The starting design is a 76-residue helical minibinder that lies against its target, the toxin YoeB, mainly through its second and fourth helices. All structures and binding effects here are computed predictions, not measurements.

Target sequence: MIEIVYSRSFLKDAKHLPAATQTKLADVIVLLSIHPFDTRLHTKKLSGELTGYFSCRITRDWRVIFLFHDKDTIELLAVGHRKDMYR

Starting design: MSRREELAEELAREFYRLWEELKRRRSEETMIALVRVVFRLKQVDPERARRAAQEFMEELGPKYSAVAAYLHILFG

Modelled complex:
């Protein structure tokens, strides 16, 4: 299993998610630790200013931004609405 | 015992059953079930949910970092 760590910023953002989205975030975090490229996550490698980062979906409109420290560790960096994630 | 208290006890029993399963083997389904049970328990008995989550994090948190991360989001 991949180790999950998270930033203070991620924790703050996650606490302010709608309750339904927080529930689905649980599924996402568990799946990331097992299969980060599972098709249910819709994991995408980001480009431009976000090169080196990845995104995955909680729902159509809610995203998690993360990076790999190595093969065995993911850091969760941000979570939020897709309209706000690229500011 | 009220209906809410009965539900809380049922959810707590399920939480500890799932915890015992995770001691025996790792399973995506069991991990997801456990985090969902804790979320539901928080809705009906938040103090019991917090204690159950703290116990899990203390014993199995290092082994199940994804579950620990989510429980910290809920209660940290």
């Amino acid at each position: 299993m991949i180790e999950i760590v998270y930033s203070r910023s991620f924790l703050k953002d996650a606490k302010h998610l709608p309750a339904a989205t927080q529930t689905k975030l649980a599924d996402v975090i568990v799946l990331l630790s097992i299969h980060p490229f599972d098709t249910r996550l819709h994991t995408k490698k980001l480009s431009g200013e976000l090169t080196g980062y990845f995104s995955c979906r909680i729902t159509r409109d809610w995203r998690v931004i993360f990076l790999f420290h190595d093969k065995d560790t993911i850091e969760l960096l941000a979570v939020g609405h897709r309209k706000d994630m690229y500011r | 015992m009220s209906r809410r208290e009965e539900l809380a006890e049922e959810l707590a029993r399920e939480f500890y059953r799932l915890w015992e399963e995770l001691k025996r083997r790792r399973s995506e389904e069991t991990m997801i079930a456990l985090v969902r049970v804790v979320f539901r328990l928080k809705q009906v008995d938040p103090e019991r949910a917090r204690r159950a989550a703290q116990e899990f994090m203390e014993e199995l948190g290092p082994k199940y970092s994804a579950v620990a991360a989510y429980l910290h989001i809920l209660f940290g």

Along the binder's second helix, Glu28 and Arg36 form salt bridges with target Arg40 and Asp27, while Met31, Ile32, Val35 and Phe39 cover a stretch that includes target Val30, Ala26 and Ala19. On the fourth helix, Ser65, Tyr70 and His72 make hydrogen bonds, and Ala66, Ala69 and Ile73 meet hydrophobic target side chains. Each design below mutates the binder and is compared with its parent, the best design so far.

Should the design with R26F, R36N and A69W be considered a downgrade from the start?

Prediction: Yes, a downgrade, with no reliable bound structure. In the parent, Arg26 touches target Met1, Arg36 pairs with target Asp27, and Ala69 sits against target Tyr6. Asparagine gives up the charge and tryptophan may be too bulky, but their effects cannot be separated.

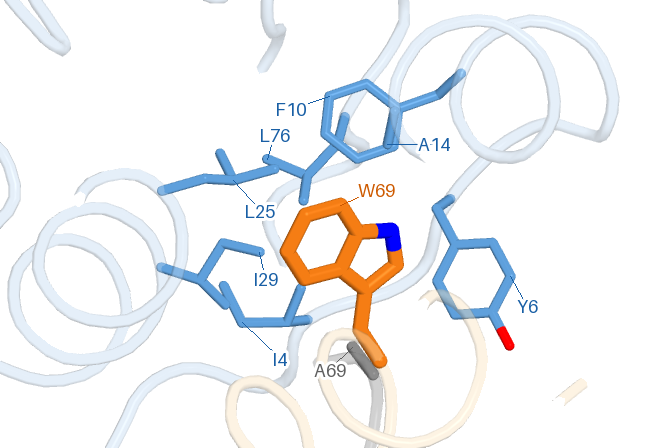
A69W, laid onto the parent's pose near target Ile4, Tyr6 and Phe10, with the old side chain gray, the new one orange and target residues blue. Throughout, dashed lines are the polar contacts of just the one model drawn; only those that persist from model to model count as bonds in the text.

If we make I32V, S65D and A66T, does the binder lose grip?

Prediction: Yes, its modelled grip loosens, and its placement becomes uncertain. The parent's Ile32 lies against target Asp27 and Val30, Ser65 bonds to the backbone of target Ile4, and Ala66 meets target Ile29. A charge and a branched side chain may fit poorly where two small residues sit.

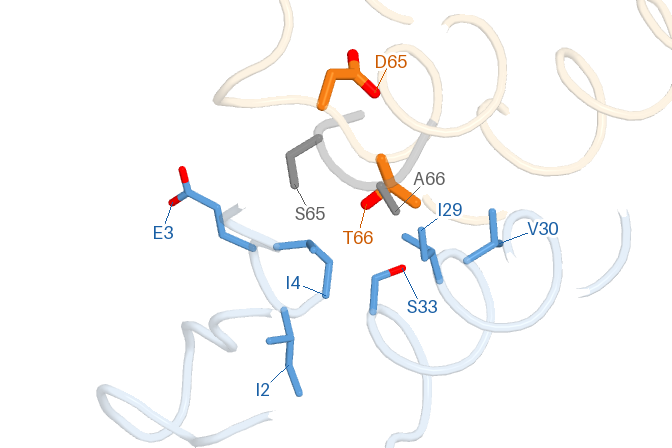
A66T and S65D near target Glu3, Ile4 and Ile29.

Do M31W and A66M reduce affinity for the target?

Prediction: Yes, they reduce the computed affinity, and no clear binding arrangement emerges. Both enlarge side chains already in contact, Met31 with target Met1 and Val30, and Ala66 with target Ile29, so crowding is a plausible cause.

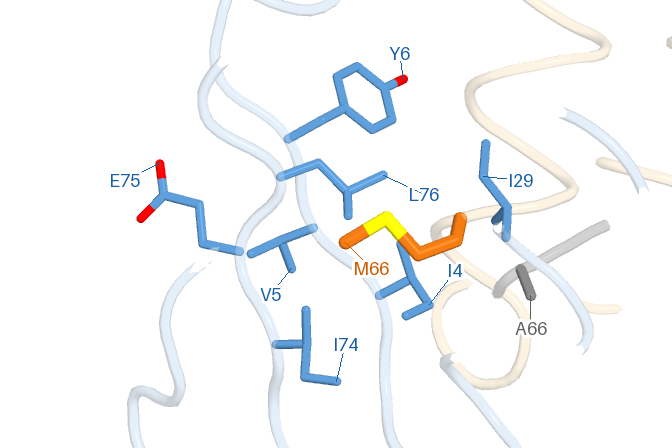
A66M, laid onto the parent's pose near target Ile4, Tyr6 and Ile29.

Would you expect R26V, E28R and M31Q to loosen the binder's hold?

Prediction: Yes, the expected hold loosens, leaving no dependable model of the complex. The parent's Glu28 pairs with target Arg40, so reversing its charge could turn attraction into repulsion. The other mutations alter two residues touching target Met1 and may contribute.

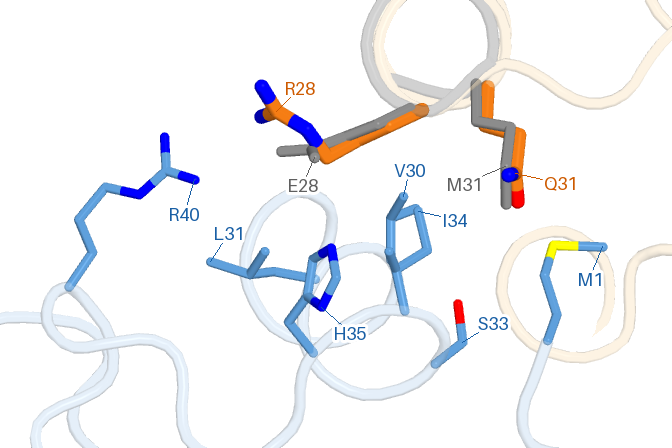
E28R and M31Q near target Met1, Val30, Ile34 and Arg40.

Is the design with A66P and Y70F a downgrade from the parent?

Prediction: Yes, a downgrade, and it cannot be placed securely. Proline may distort the helix where Ala66 meets target Ile29, while phenylalanine lacks the hydroxyl that bonds Tyr70 to the backbone of target Gln22. This pair alone cannot tell us which matters.

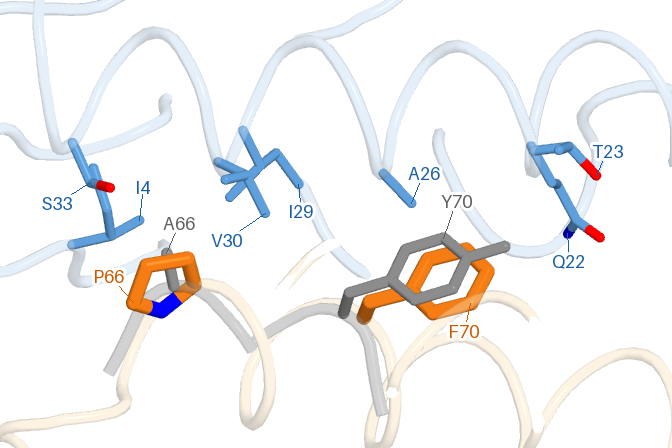
A66P and Y70F near target Gln22, Ala26 and Ile29.

With V38A and L71F, would the binder lose grip?

Prediction: No, its modelled grip tightens. Neither position keeps steady contact with the target before or after, so the contacts do not explain the gain. A change in the binder's internal packing is one possibility. Both mutations carry forward into the new parent.

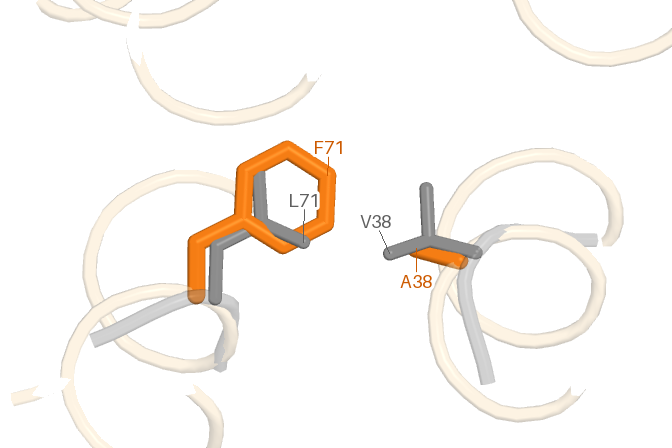
V38A and L71F, with no target residue near enough to draw.

Does F39V reduce the binder's affinity?

Prediction: No, computed affinity stays about the same. The parent's Phe39 only grazes target Ala19, Gln22 and Thr23, and valine just brushes Thr23, so there seems little to lose. Elsewhere, binder Tyr70 gains contact with target Leu25 and binder Glu28 loses target Leu31. The parent keeps Phe39.

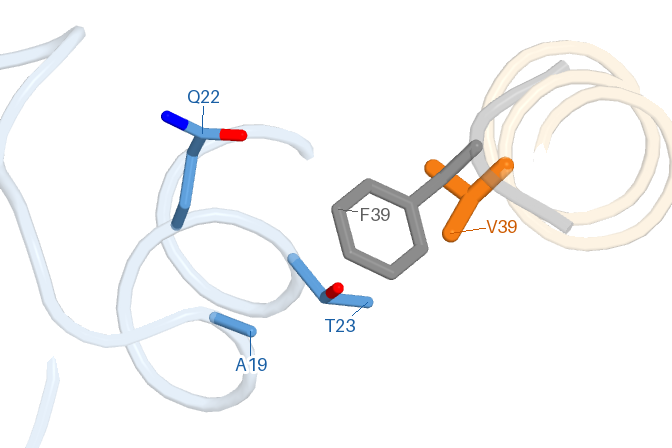
F39V beside target Ala19, Gln22 and Thr23.

Would you expect R3E, I32T and H72D to loosen the hold?

Prediction: No, the expected hold tightens greatly. Binder position 3 has no steady target contact either way. Ile32 rests on target Val30, whereas threonine only skims Val30 and Asp27. Asp72 keeps histidine's hydrogen bond and packing with target Tyr6, and binder Glu28 loses target Leu31. A carboxylate may accept the tyrosine's hydrogen bond better, but no single mutation can take the credit. All three join the parent.

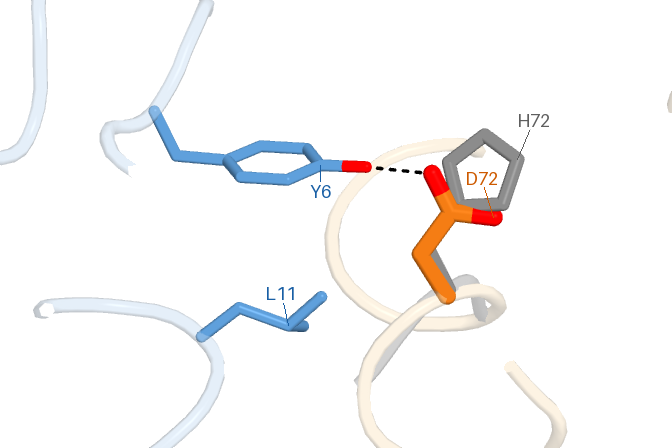
H72D beside target Tyr6 and Leu11.

Should we count the design with R26V and S65M as a downgrade?

Prediction: Yes, a downgrade. Val26 still touches target Met1, but Met65 trades serine's hydrogen bond to the target Ile4 backbone for packing against Glu3 and Ile4. Binder Tyr70 loses its hydrogen bond to target Gln22, and Ile73 its contact there. Although binder Met31 gains target Ile34, the added packing apparently does not compensate.

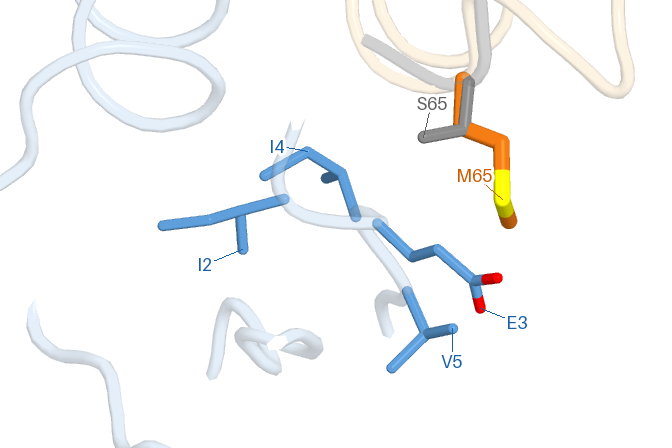
S65M beside target Glu3 and Ile4.

If we make Y70F alone, does the binder lose grip?

Prediction: No, its modelled grip is essentially unchanged. The ring still lies against target Gln22 and Ala26, though the hydrogen bond disappears, as does binder Ile73's contact with Gln22. The hydroxyl thus seems dispensable, which casts suspicion on proline in the earlier pair, albeit on a different parent. Tyr70 stays.

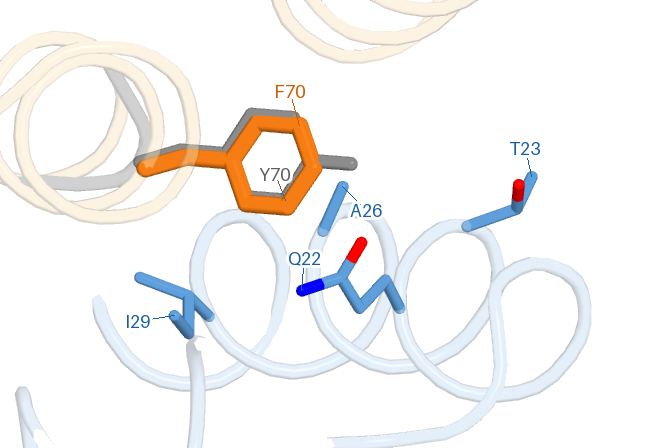
Y70F beside target Gln22 and Ala26.

Does V35A reduce affinity for the target?

Prediction: No, it raises the computed affinity substantially. Val35 presses on target Ala26 and Val30, while alanine scarcely reaches Ala26. Yet binder Thr32, Arg36 and Phe39 gain packing against target Asp27, Thr23 and Gln22, respectively. The smaller side chain probably lets the helix settle closer. This design becomes the parent.

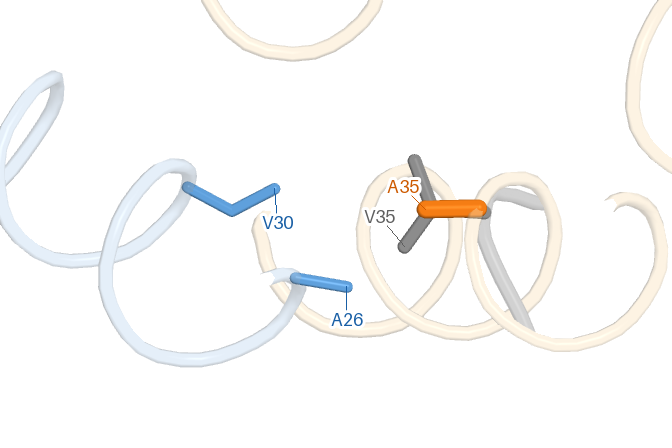
V35A opposite target Ala26 and Val30.

Would you expect R26Y and G76K to loosen the hold?

Prediction: Yes, the expected hold loosens sharply, with no trustworthy bound arrangement. In the parent, Arg26 touches target Met1 and the Gly76 backbone bonds to target Lys15. A new lysine might be repelled there, though the tyrosine could also be responsible.

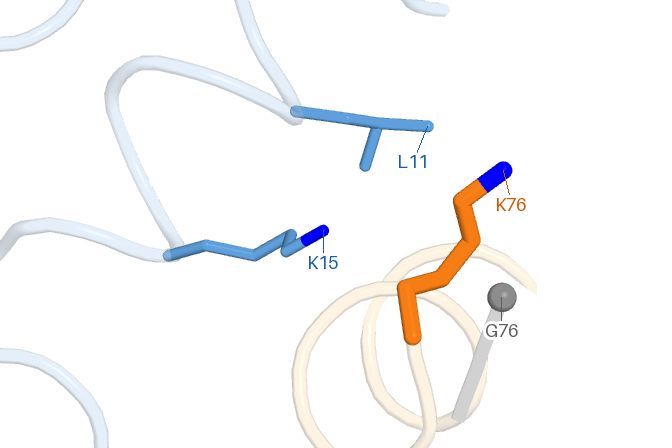
G76K near target Leu11 and Lys15.

Is the design with R26H, R36P and F75N a downgrade?

Prediction: Yes, a large one, and its position on the target is unresolved. Proline removes the side chain by which Arg36 engages target Thr23 and Asp27, and probably disrupts the helix. Replacing Arg26, beside target Met1, or Phe75, which has no steady target contact, may add to the cost.

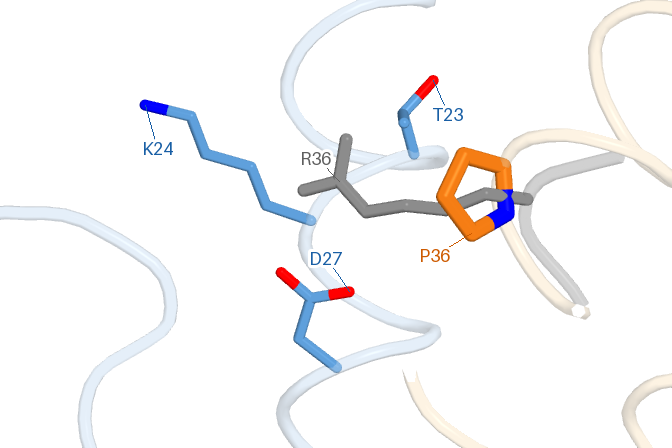
R36P, laid onto the parent's pose near target Thr23, Lys24 and Asp27.

With K63Y and Y70Q, would the binder lose grip?

Prediction: Yes, its modelled grip loosens greatly. Binder position 63 only brushes target Met1 either way. Gln70 still touches target Ala26 and bonds to its backbone instead of Gln22's, but loses target Leu25. Binder Thr32, Phe39 and Ile73 lose packing with target Asp27, Gln22 and Lys15, while Ser65 gains some with target Ile4. Since phenylalanine is tolerated at 70, the aromatic ring may be what matters.

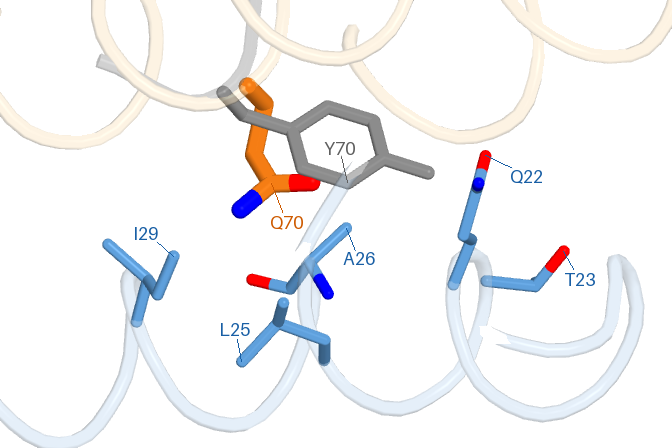
Y70Q near target Gln22, Leu25 and Ala26.

Do R26M and I73S reduce the binder's affinity?

Prediction: Yes, computed affinity falls steeply, and no convincing complex emerges. The parent's Ile73 nestles among target Leu11, Ala14, Lys15 and Gln22, a patch that small, polar serine probably cannot fill. The accompanying mutation beside target Met1 prevents a firm assignment.

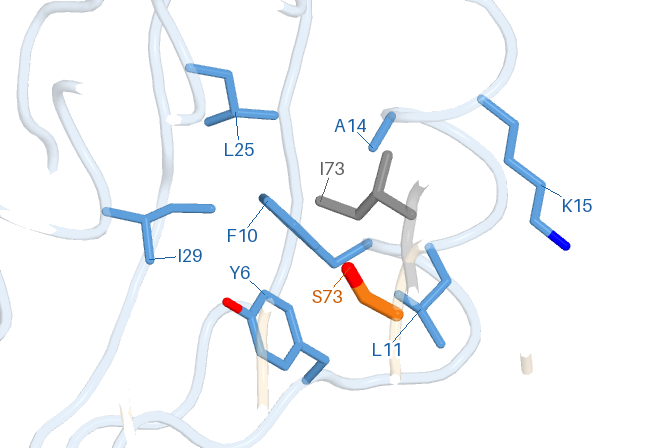
I73S near target Leu11, Ala14 and Lys15.

Would you expect R26Y and F39Y to loosen the hold?

Prediction: Yes, the expected hold is far looser, and the binding mode is uncertain. The parent's Phe39 now rests against target Ala19 and Gln22, where a hydroxyl may not fit. However, R26Y, beside target Met1, appears in another much weaker design and could account for both.

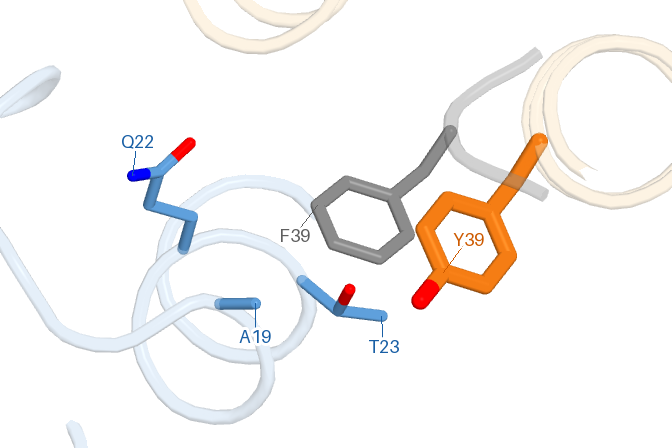
F39Y beside target Ala19, Gln22 and Thr23.

Should the design with M31F, A69L and D72F be considered a downgrade?

Prediction: Yes, a severe one, without a reliable placement. The parent's Ala69 and Asp72 both meet target Tyr6, so these mutations add bulk there and remove a hydrogen bond partner. Phe31 may also fit target Met1 and Val30 less well than flexible methionine.

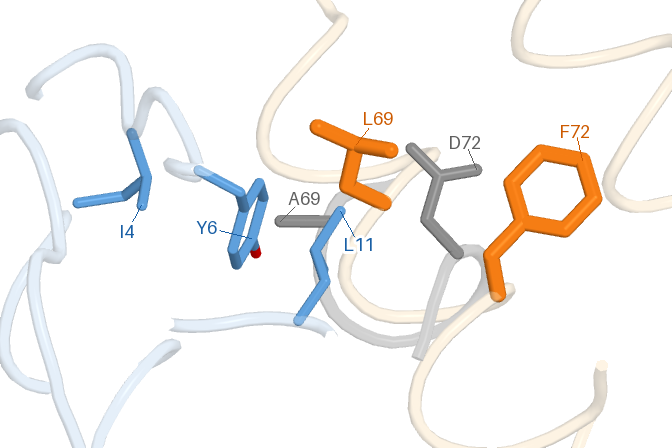
A69L and D72F near target Ile4, Tyr6 and Leu11.

The best design overall carries R3E, I32T, V35A, V38A, L71F and H72D. It is predicted to bind far better than the start, with a confidently modelled interface.

Final design: MSEREELAEELAREFYRLWEELKRRRSEETMTALARVAFRLKQVDPERARRAAQEFMEELGPKYSAVAAYFDILFG

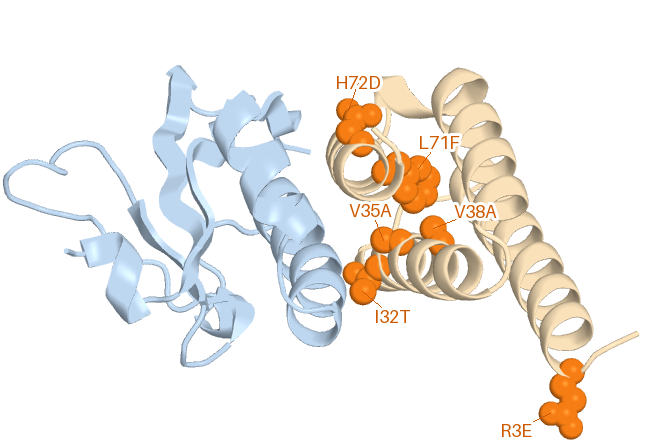
The whole final complex, with the target pale blue, the binder pale orange and side chains that differ from the start as orange spheres.

So what does this target want from a binder? Along the second helix, the predictions favor complementary charges, Glu28 for target Arg40 and Arg36 for target Asp27, with flexible Met31 against target Met1 and Val30. They favor a small residue at 35, opposite target Ala26, the only gain traced to a single mutation. Thr32 and Phe39 complete that face, and Arg26 and Tyr64 cover target Met1.

Along the fourth helix, they favor Ser65 bonding to the target Ile4 backbone, small residues at 66 and 69, an aromatic ring at 70, a hydrogen bond partner for target Tyr6 at 72, and hydrophobic Ile73, followed by Gly76 reaching target Lys15.

They disfavor designs with proline in the contact helices, extra bulk at 31, 66 or 69, or positive charges facing the target's own. Every design replacing Arg26 also fares worse. These warnings all come from combined mutations, so each remains an inference.